Mutating a nanobody against a cyanobacterial plasmid stabilization protein

The surface this nanobody covers is a patch of loops, strands and helix on the plasmid stabilization system protein from Cyanophyceae. It includes several aromatic rings, the N-terminal methionine and a loop bearing two lysines.

Target sequence: MKLVADKSFKRAFQRLISKNPQLQSKVSEVLHLLEDNPFTPSLKSHKLTGRLEGYWSCSVSYDCRIIFTFRQDTDSGETLIVIVDIGKHDQVY

Starting nanobody: QWQLVESGGGLVQAGGSLRLSCTASGFTSSDYPVGWYRQTAGNEREWVAFITDDGITAYADSVKGRFTISRDNAKNTVYLQMNSLKPEDTAVYYCATHEIRGGEIIQYWGQGTPVTVSS

Folding the sequences together gives this model.
Amino acid sequence: MKLVADKSFKRAFQRLISKNPQLQSKVSEVLHLLEDNPFTPSLKSHKLTGRLEGYWSCSVSYDCRIIFTFRQDTDSGETLIVIVDIGKHDQVY
Amino acid sequence: QWQLVESGGGLVQAGGSLRLSCTASGFTSSDYPVGWYRQTAGNEREWVAFITDDGITAYADSVKGRFTISRDNAKNTVYLQMNSLKPEDTAVYYCATHEIRGGEIIQYWGQGTPVTVSS
């Protein structure tokens, strides 16, 4: 599947890595797993409810998660994974 | 408790079609993502397709345009329609789902249904 990162993810990623540079390689690994199969067991992907209905959460570390959603490309019919946020539990929920 | 049972595998000639079924018991499968995987001898399981609870589907590049995943909620069953089969599609096919309980992932796999595509 193809990953697309939006601008809010890019800003959140820069903030996270500036404070937690050790997470950069873990984030890269998780993004590759998402691209291959977002339901890879180590990701612990689960659907969100409430204000984040329609979004999913997957694990980067004990307290760090990526928020993403699925979108279909109207031209090709391909499913895209749109990465919209990253951070610690309180910062993304 | 939670169980998945695959069926519909068999022997088919290249260019043929098969429809696999994954029937769930002990839970409502339409509340969870369900995936199809396949495995050949000596290799790791390969992801084939998934369907989410709200009907989003995706496919591995090797099967796009030939395979279709679908769901019949009344039968608690997920299907894999396999068309234009090739010898390289020969594998044991598994369906799987998972839940998160207490922060832990719990995976559920079926026992597998073998598919052989002869040339």

All structures and binding outcomes here are computed by a model, and none is measured. Numbering runs sequentially along each chain, not by an antibody scheme. Each step mutates the parent sequence, meaning the best binder so far.

Q: In CDR2, binder Asp53 and Asp54 form salt bridges with target Lys47, while Ile100 in CDR3 rests against target Lys44. How would binding shift if the binder took on D53Y, D54R and I100L?

A: It is predicted to weaken greatly, so the parent stays. The variant has no reliable placement on the target. Removing both acids and setting a positive charge near Lys47 is a likely cause, though the mutations are not separated.

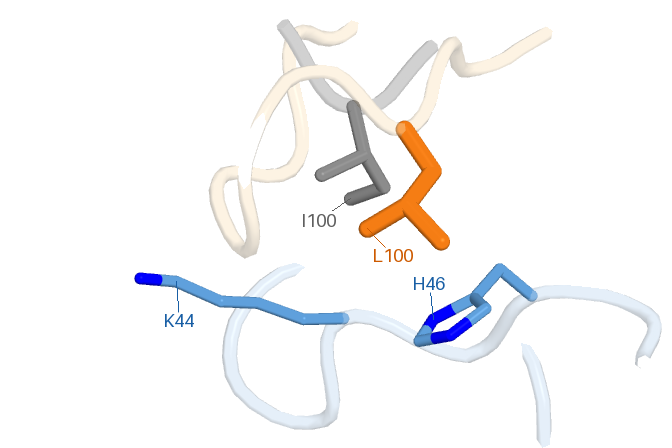
I100L is overlaid on the parent's pose, with the old side chain gray, the new one orange, and target Lys44 and His46 blue. Dashes in these pictures mark polar contacts in a single prediction; the text goes by what most predictions agree on, which may be fewer bonds.

Q: Binder Ala58 in CDR2 touches target Met1. Would A58T tighten or loosen the grip?

A: Loosen it sharply, by prediction, and the mutation is dropped. No dependable bound structure emerges. Threonine's branched side chain may need more room than Met1 leaves.

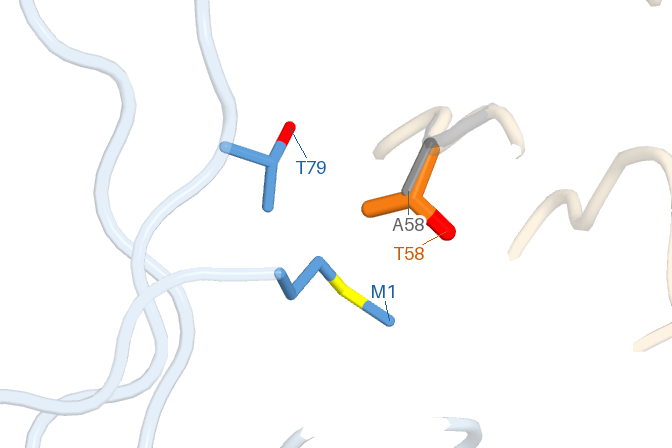
A58T is overlaid on the parent's pose beside target Met1 and Thr79.

Q: A58F puts an aromatic ring at that same contact with target Met1. Is this variant predicted to be the better binder?

A: No, predicted far worse, and it is discarded. Its position is uncertain. Phenylalanine often pairs well with methionine, so a second loss with a larger residue suggests that space is the limit.

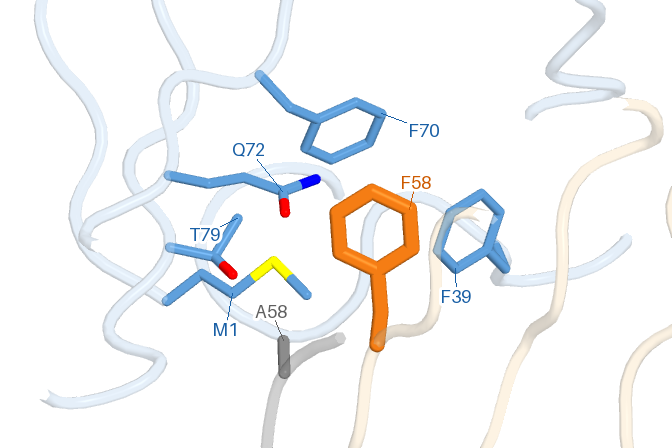
A58F is shown with target Met1, Phe39, Phe70, Gln72 and Thr79.

Q: Binder Asp53 pairs with target Lys47, and Gln107 in CDR3 lies against target Pro41. What do D53A and Q107Y do to affinity?

A: They lower predicted affinity steeply, and neither is kept. The new contacts cannot be trusted. Alanine cannot form the salt bridge, which may explain the loss, but the bulkier tyrosine could also contribute.

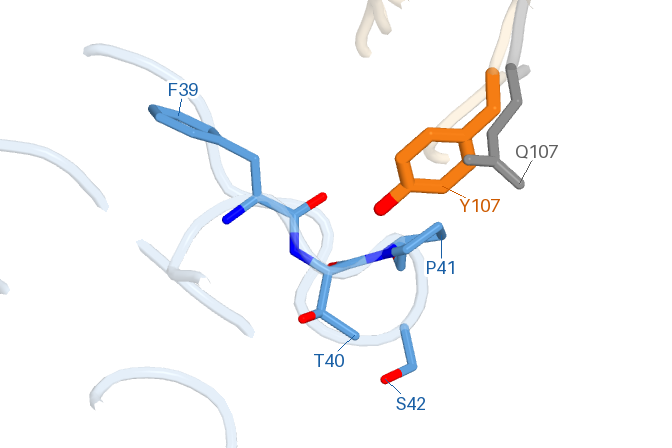
Q107Y is overlaid on the parent's pose near target Phe39, Thr40, Pro41 and Ser42.

Q: Binder Pro33 in CDR1 sits against target Phe39 and Trp56. Does P33N make the association less stable?

A: Yes, the modelled association becomes much less stable, and proline stays. The variant finds no clear binding position. Proline's nonpolar ring probably suits these aromatic faces better than a polar amide does.

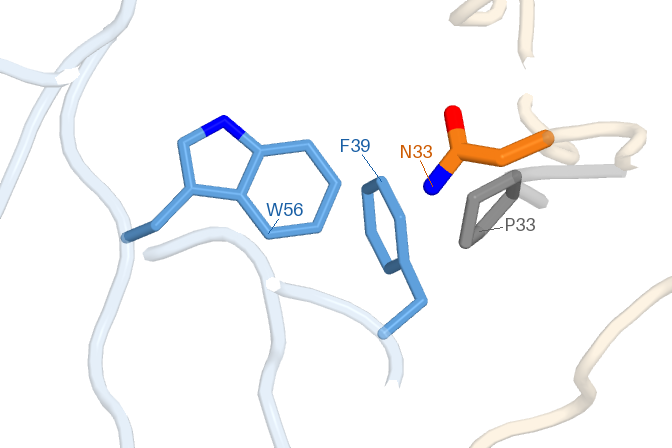
P33N is shown with target Phe39 and Trp56.

Q: Binder Thr57 in CDR2 makes a backbone hydrogen bond to target Thr79, while Glu104 in CDR3 has no steady partner. How would binding shift with T57I and E104R?

A: It is expected to weaken, so the parent stands. The bound arrangement is uncertain, and the old contacts do not explain the loss, since isoleucine could make the same backbone bond.

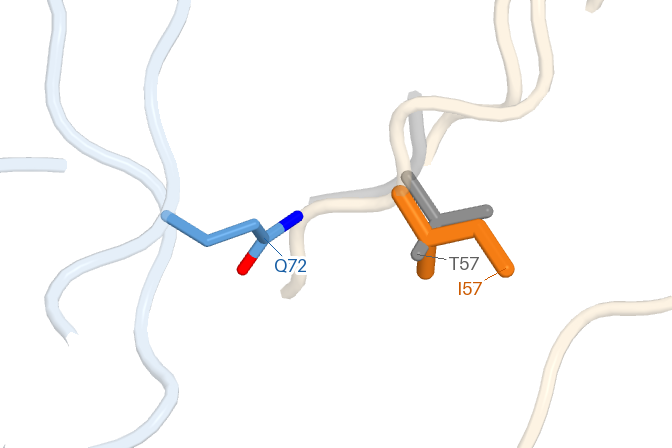
T57I is shown with target Gln72.

Q: Binder His98 in CDR3 contacts target Phe39 and hydrogen bonds to the backbone of target Ser45. Would H98S tighten or loosen the grip?

A: Loosen it, the model predicts, and histidine is retained. There is no trustworthy structure to inspect, but serine is probably too short to reach both partners.

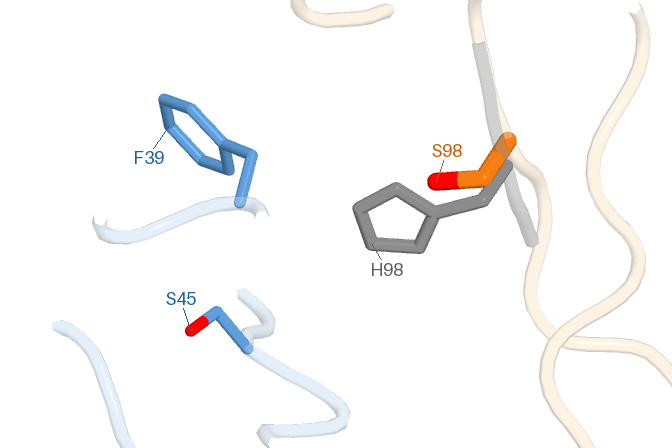
H98S is shown with target Phe39 and Ser45.

Q: P33G removes the binder's proline ring from target Phe39 and Trp56. Is this variant predicted to be the better binder?

A: No, predicted far worse, and it is set aside without a clear placement. Both glycine and asparagine give up the ring's packing surface and backbone restraint, and either property may matter.

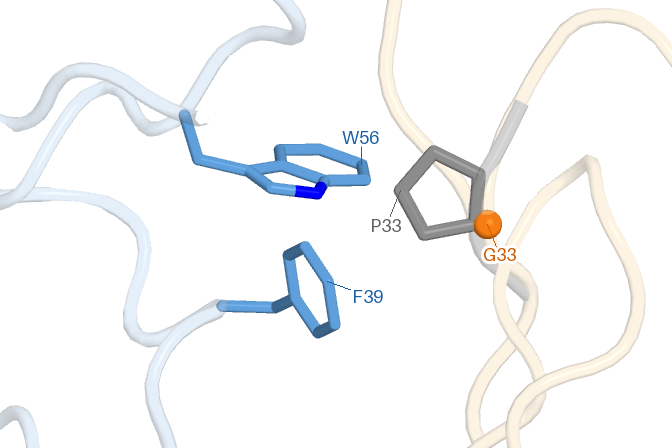
P33G is overlaid on the parent's pose beside target Phe39 and Trp56.

Q: Binder Gly103 in CDR3 hydrogen bonds through its backbone to target Lys44. What does G103D do to affinity?

A: It lowers computed affinity, and glycine stays. The variant's contacts are unresolved. An acid near a lysine looks attractive, but the loop may need a backbone shape that glycine adopts more easily.

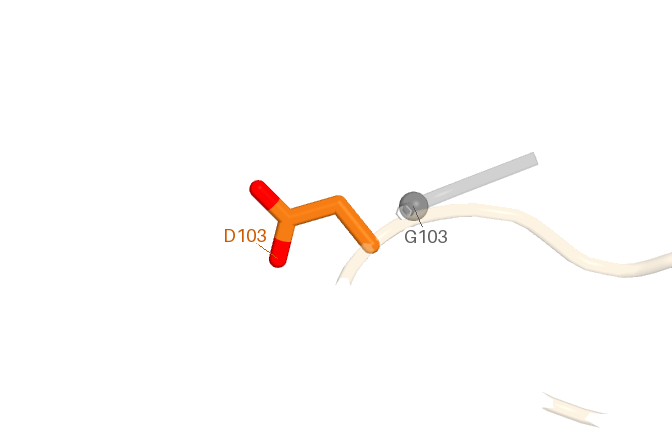
G103D is shown with no target residue near enough to draw.

Q: Binder Thr52 in CDR2 meets target Phe39 and Trp56, while binder Asp53 and Ile100 meet target Lys47 and Lys44, respectively. Do T52F, D53Y and I100N make the association less stable?

A: Yes, far less stable in the prediction, and all three are dropped. The model cannot settle on a complex. Crowding at 52, a missing charge at 53 and reduced nonpolar contact at 100 are all plausible causes.

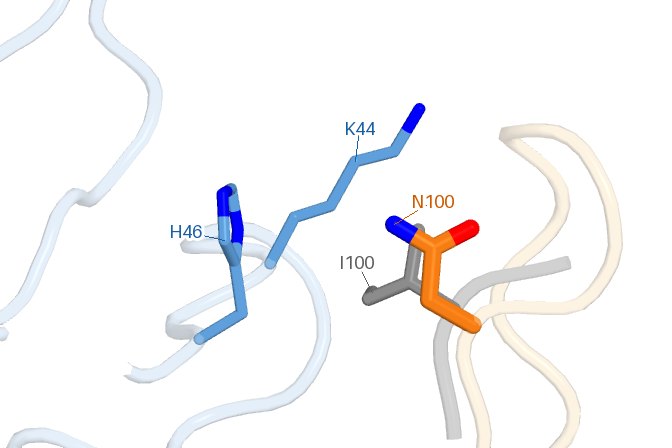
I100N is overlaid on the parent's pose near target Lys44 and His46.

Q: Binder Phe50 in CDR2 nestles among target Met1, Pro38, Phe39 and Phe70. Binder Pro33 touches target Phe39 and Trp56, and binder Glu104 lacks a steady contact. How would binding shift with P33A, F50T and E104A?

A: It is predicted to weaken greatly, leaving the parent unchanged. No reliable interface appears. Losing two rings probably strips much of the cover from the target's hydrophobic patch, though no single mutation can be blamed.

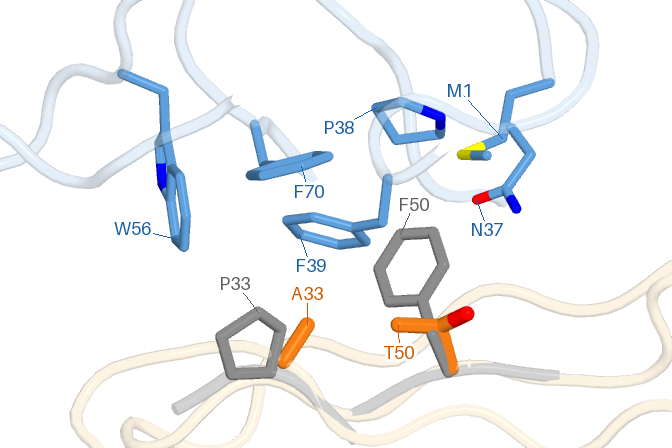
F50T and P33A are overlaid on the parent's pose among target Met1, Pro38, Phe39, Trp56 and Phe70.

Q: Binder Ala58 touches target Met1, and Ile105 in CDR3 leans on target Pro41. Would A58G with I105D tighten or loosen the grip?

A: Tighten it, by prediction, and both mutations enter the parent sequence. Gly58 only grazes Met1, and Asp105 lightly brushes target Pro41 and Lys44. Binder framework Trp47 gains contact with target Asp36, while binder His98 loses its Phe39 and Ser45 contacts and binder Lys64 loses a salt bridge to target Glu78.

Glycine may relieve crowding, consistent with the losses for threonine and phenylalanine, and aspartate may benefit from the positive charge of Lys44. Their contributions cannot be separated.

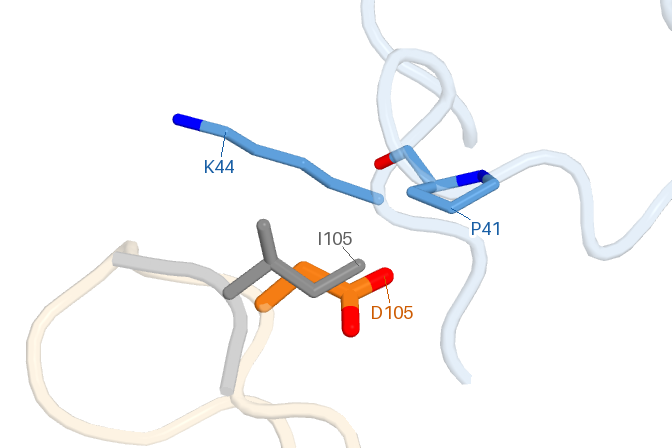
I105D is shown with target Pro41 and Lys44.

Q: In this parent, binder Phe50 still contacts target Met1, Pro38, Phe39 and Phe70, and Asp53 still pairs with target Lys47. Is the variant with F50I and D53Q predicted to be the better binder?

A: No, predicted far worse, and neither is adopted. Its placement is unreliable. Isoleucine is nonpolar but has no ring, and glutamine is polar but uncharged, so shape, charge or both may be missed.

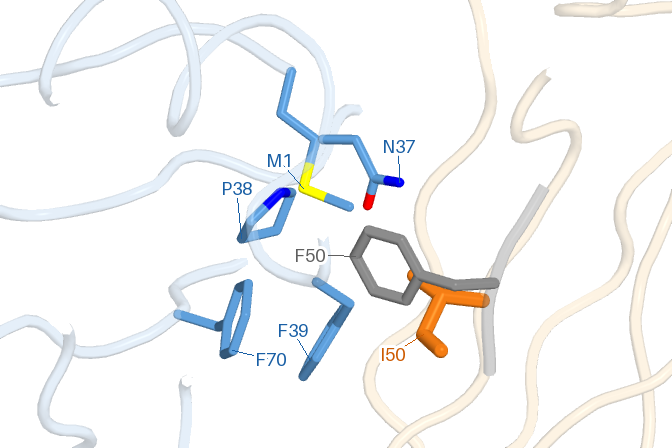
F50I is shown with target Met1, Asn37, Pro38, Phe39 and Phe70.

Q: Binder Thr52 rests on target Phe39 and Trp56, next to the salt bridge from Asp53 to target Lys47. What do T52S and D53G do to affinity?

A: They greatly lower expected affinity, so the parent holds. No clear complex results. Trimming both side chains plausibly costs packing and charge pairing, and may leave CDR2 too flexible.

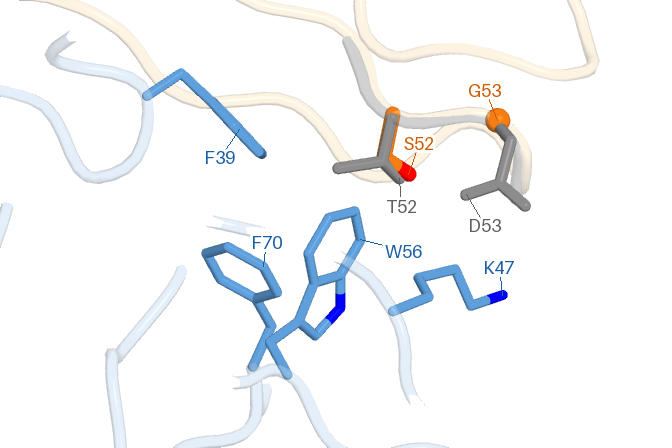
T52S and D53G are overlaid on the parent's pose with target Phe39, Lys47, Trp56 and Phe70.

Q: Binder Phe50 covers the hydrophobic patch, Ile100 now contacts target Lys44 and His46, and Asp105 skims target Pro41 and Lys44. Do F50I, I100T and D105Y make the association less stable?

A: Yes, computed stability falls a long way, and the variant is rejected. Its contacts remain unknown. Every variant lacking Phe50 fares much worse, which points to that ring, although it is never mutated alone.

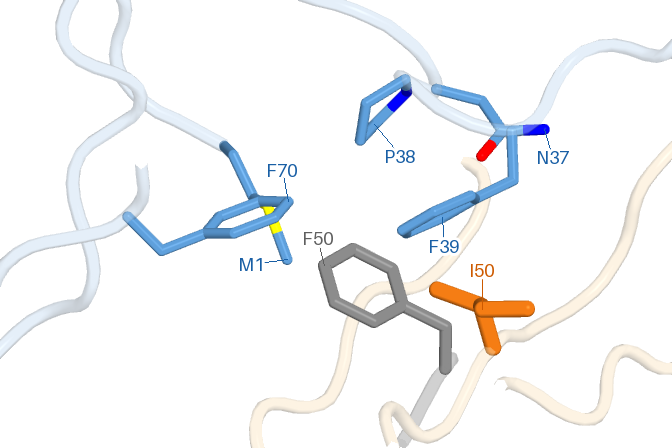
F50I is shown amid target Met1, Asn37, Pro38, Phe39 and Phe70.

Q: Binder Ile100 lies against target Lys44 and His46. How would binding shift if the binder took on I100Y?

A: It is predicted to strengthen, and I100Y joins the parent sequence. Tyr100 keeps both partners. Binder Pro33 regains contact with target Trp56, binder His98 with target Phe39, and binder Lys64 its salt bridge with target Glu78, while the backbone bond from Gly103 to Lys44 disappears.

This step isolates the mutation. The broad ring probably offers a better surface for the lysine's hydrocarbon stem and the histidine's ring.

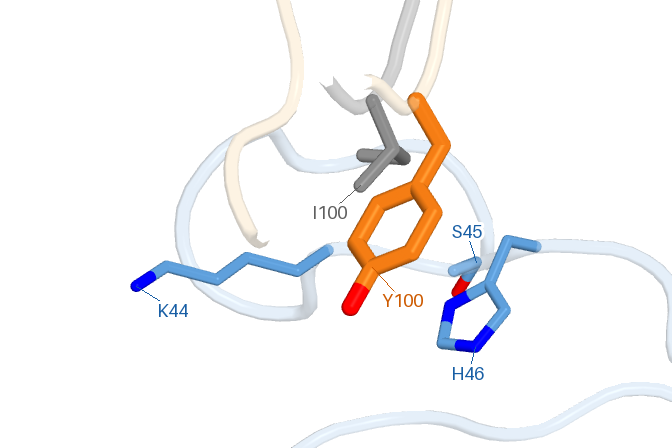
I100Y is shown with target Lys44, Ser45 and His46.

Q: Binder Thr52 touches target Phe39 and Trp56, Glu104 now forms a salt bridge with target Lys44, and Gln107 meets target Pro41. Would T52I, E104D and Q107F tighten or loosen the grip?

A: Loosen it, in the model, so this combination is dropped. Ile52 adds target Phe70 to its partners, Asp104 keeps the salt bridge, and Phe107 stays on Pro41. However, binder Trp47 leaves target Met1, binder Asp54 loses its bridge to target Lys47, and binder Asp105 leaves Pro41. The new side chains may fit locally at the cost of shifting the wider interface.

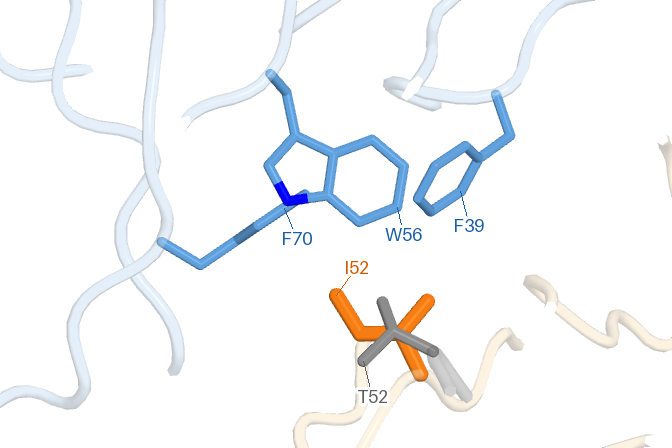
T52I is shown with target Phe39, Trp56 and Phe70.

Q: Binder Thr52 sits on target Phe39 and Trp56, Asp54 pairs with target Lys47, and Glu99 in CDR3 has no steady partner. Is the variant with T52I, D54T and E99R predicted to be the better binder?

A: Yes, predicted better, and all three are carried forward. Ile52 again reaches Phe39, Trp56 and Phe70, while neither Thr54 nor Arg99 makes a lasting contact. Binder Ile56 gains target Thr79, and binder Asp105 loses target Pro41.

Fuller hydrophobic packing may outweigh the lost salt bridge, especially as Asp53 still holds Lys47. Yet T52I also appears in the preceding loss, so its companions matter and it cannot take sole credit.

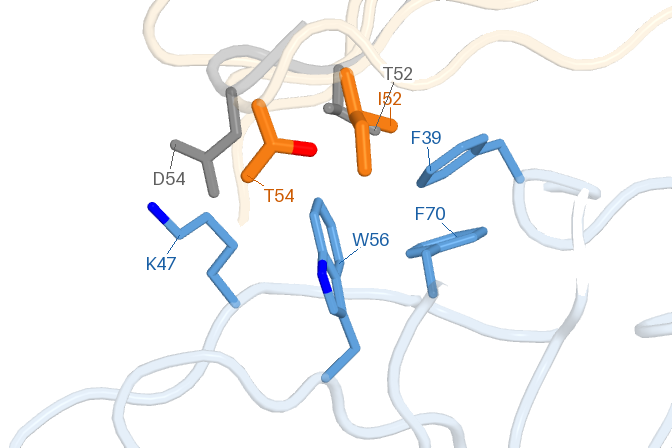
T52I and D54T are shown with target Phe39, Lys47, Trp56 and Phe70.

The best design overall carries T52I, D54T, A58G, E99R, I100Y and I105D. It is predicted to bind far better than the start, with a confidently modelled interface.

Final sequence: QWQLVESGGGLVQAGGSLRLSCTASGFTSSDYPVGWYRQTAGNEREWVAFIIDTGITGYADSVKGRFTISRDNAKNTVYLQMNSLKPEDTAVYYCATHRYRGGEDIQYWGQGTPVTVSS

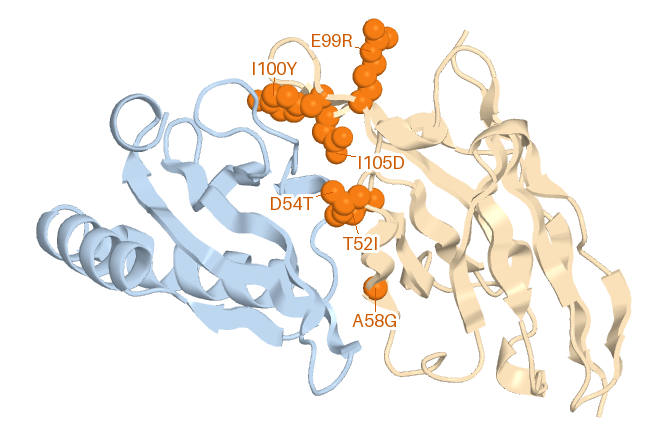
The whole final complex shows the target in pale blue and the binder in pale orange, with side chains that differ from the start as orange spheres.

The predictions favor a binder that covers target Phe39, Trp56 and Phe70 with closely fitting nonpolar side chains: proline at 33, phenylalanine at 50 and, less certainly, isoleucine at 52. Binder Trp47, Ile56 and His98 extend that cover. Position 58, beside target Met1, does best when very small.

Along the target's lysine-bearing loop, they favor tyrosine at binder position 100 against Lys44 and His46, and aspartate at 53 for Lys47. Every variant without Asp53 fares far worse, though always with other mutations present. The acid at 54 can be given up, at least in the final combination, and an acid at 105 is accommodated near Lys44.

The predictions argue most directly against enlarging position 58, replacing Pro33, shortening His98 to serine or putting aspartate in place of Gly103. On evidence from combined mutations, they also disfavor removing the ring at 50 or the negative charge at 53.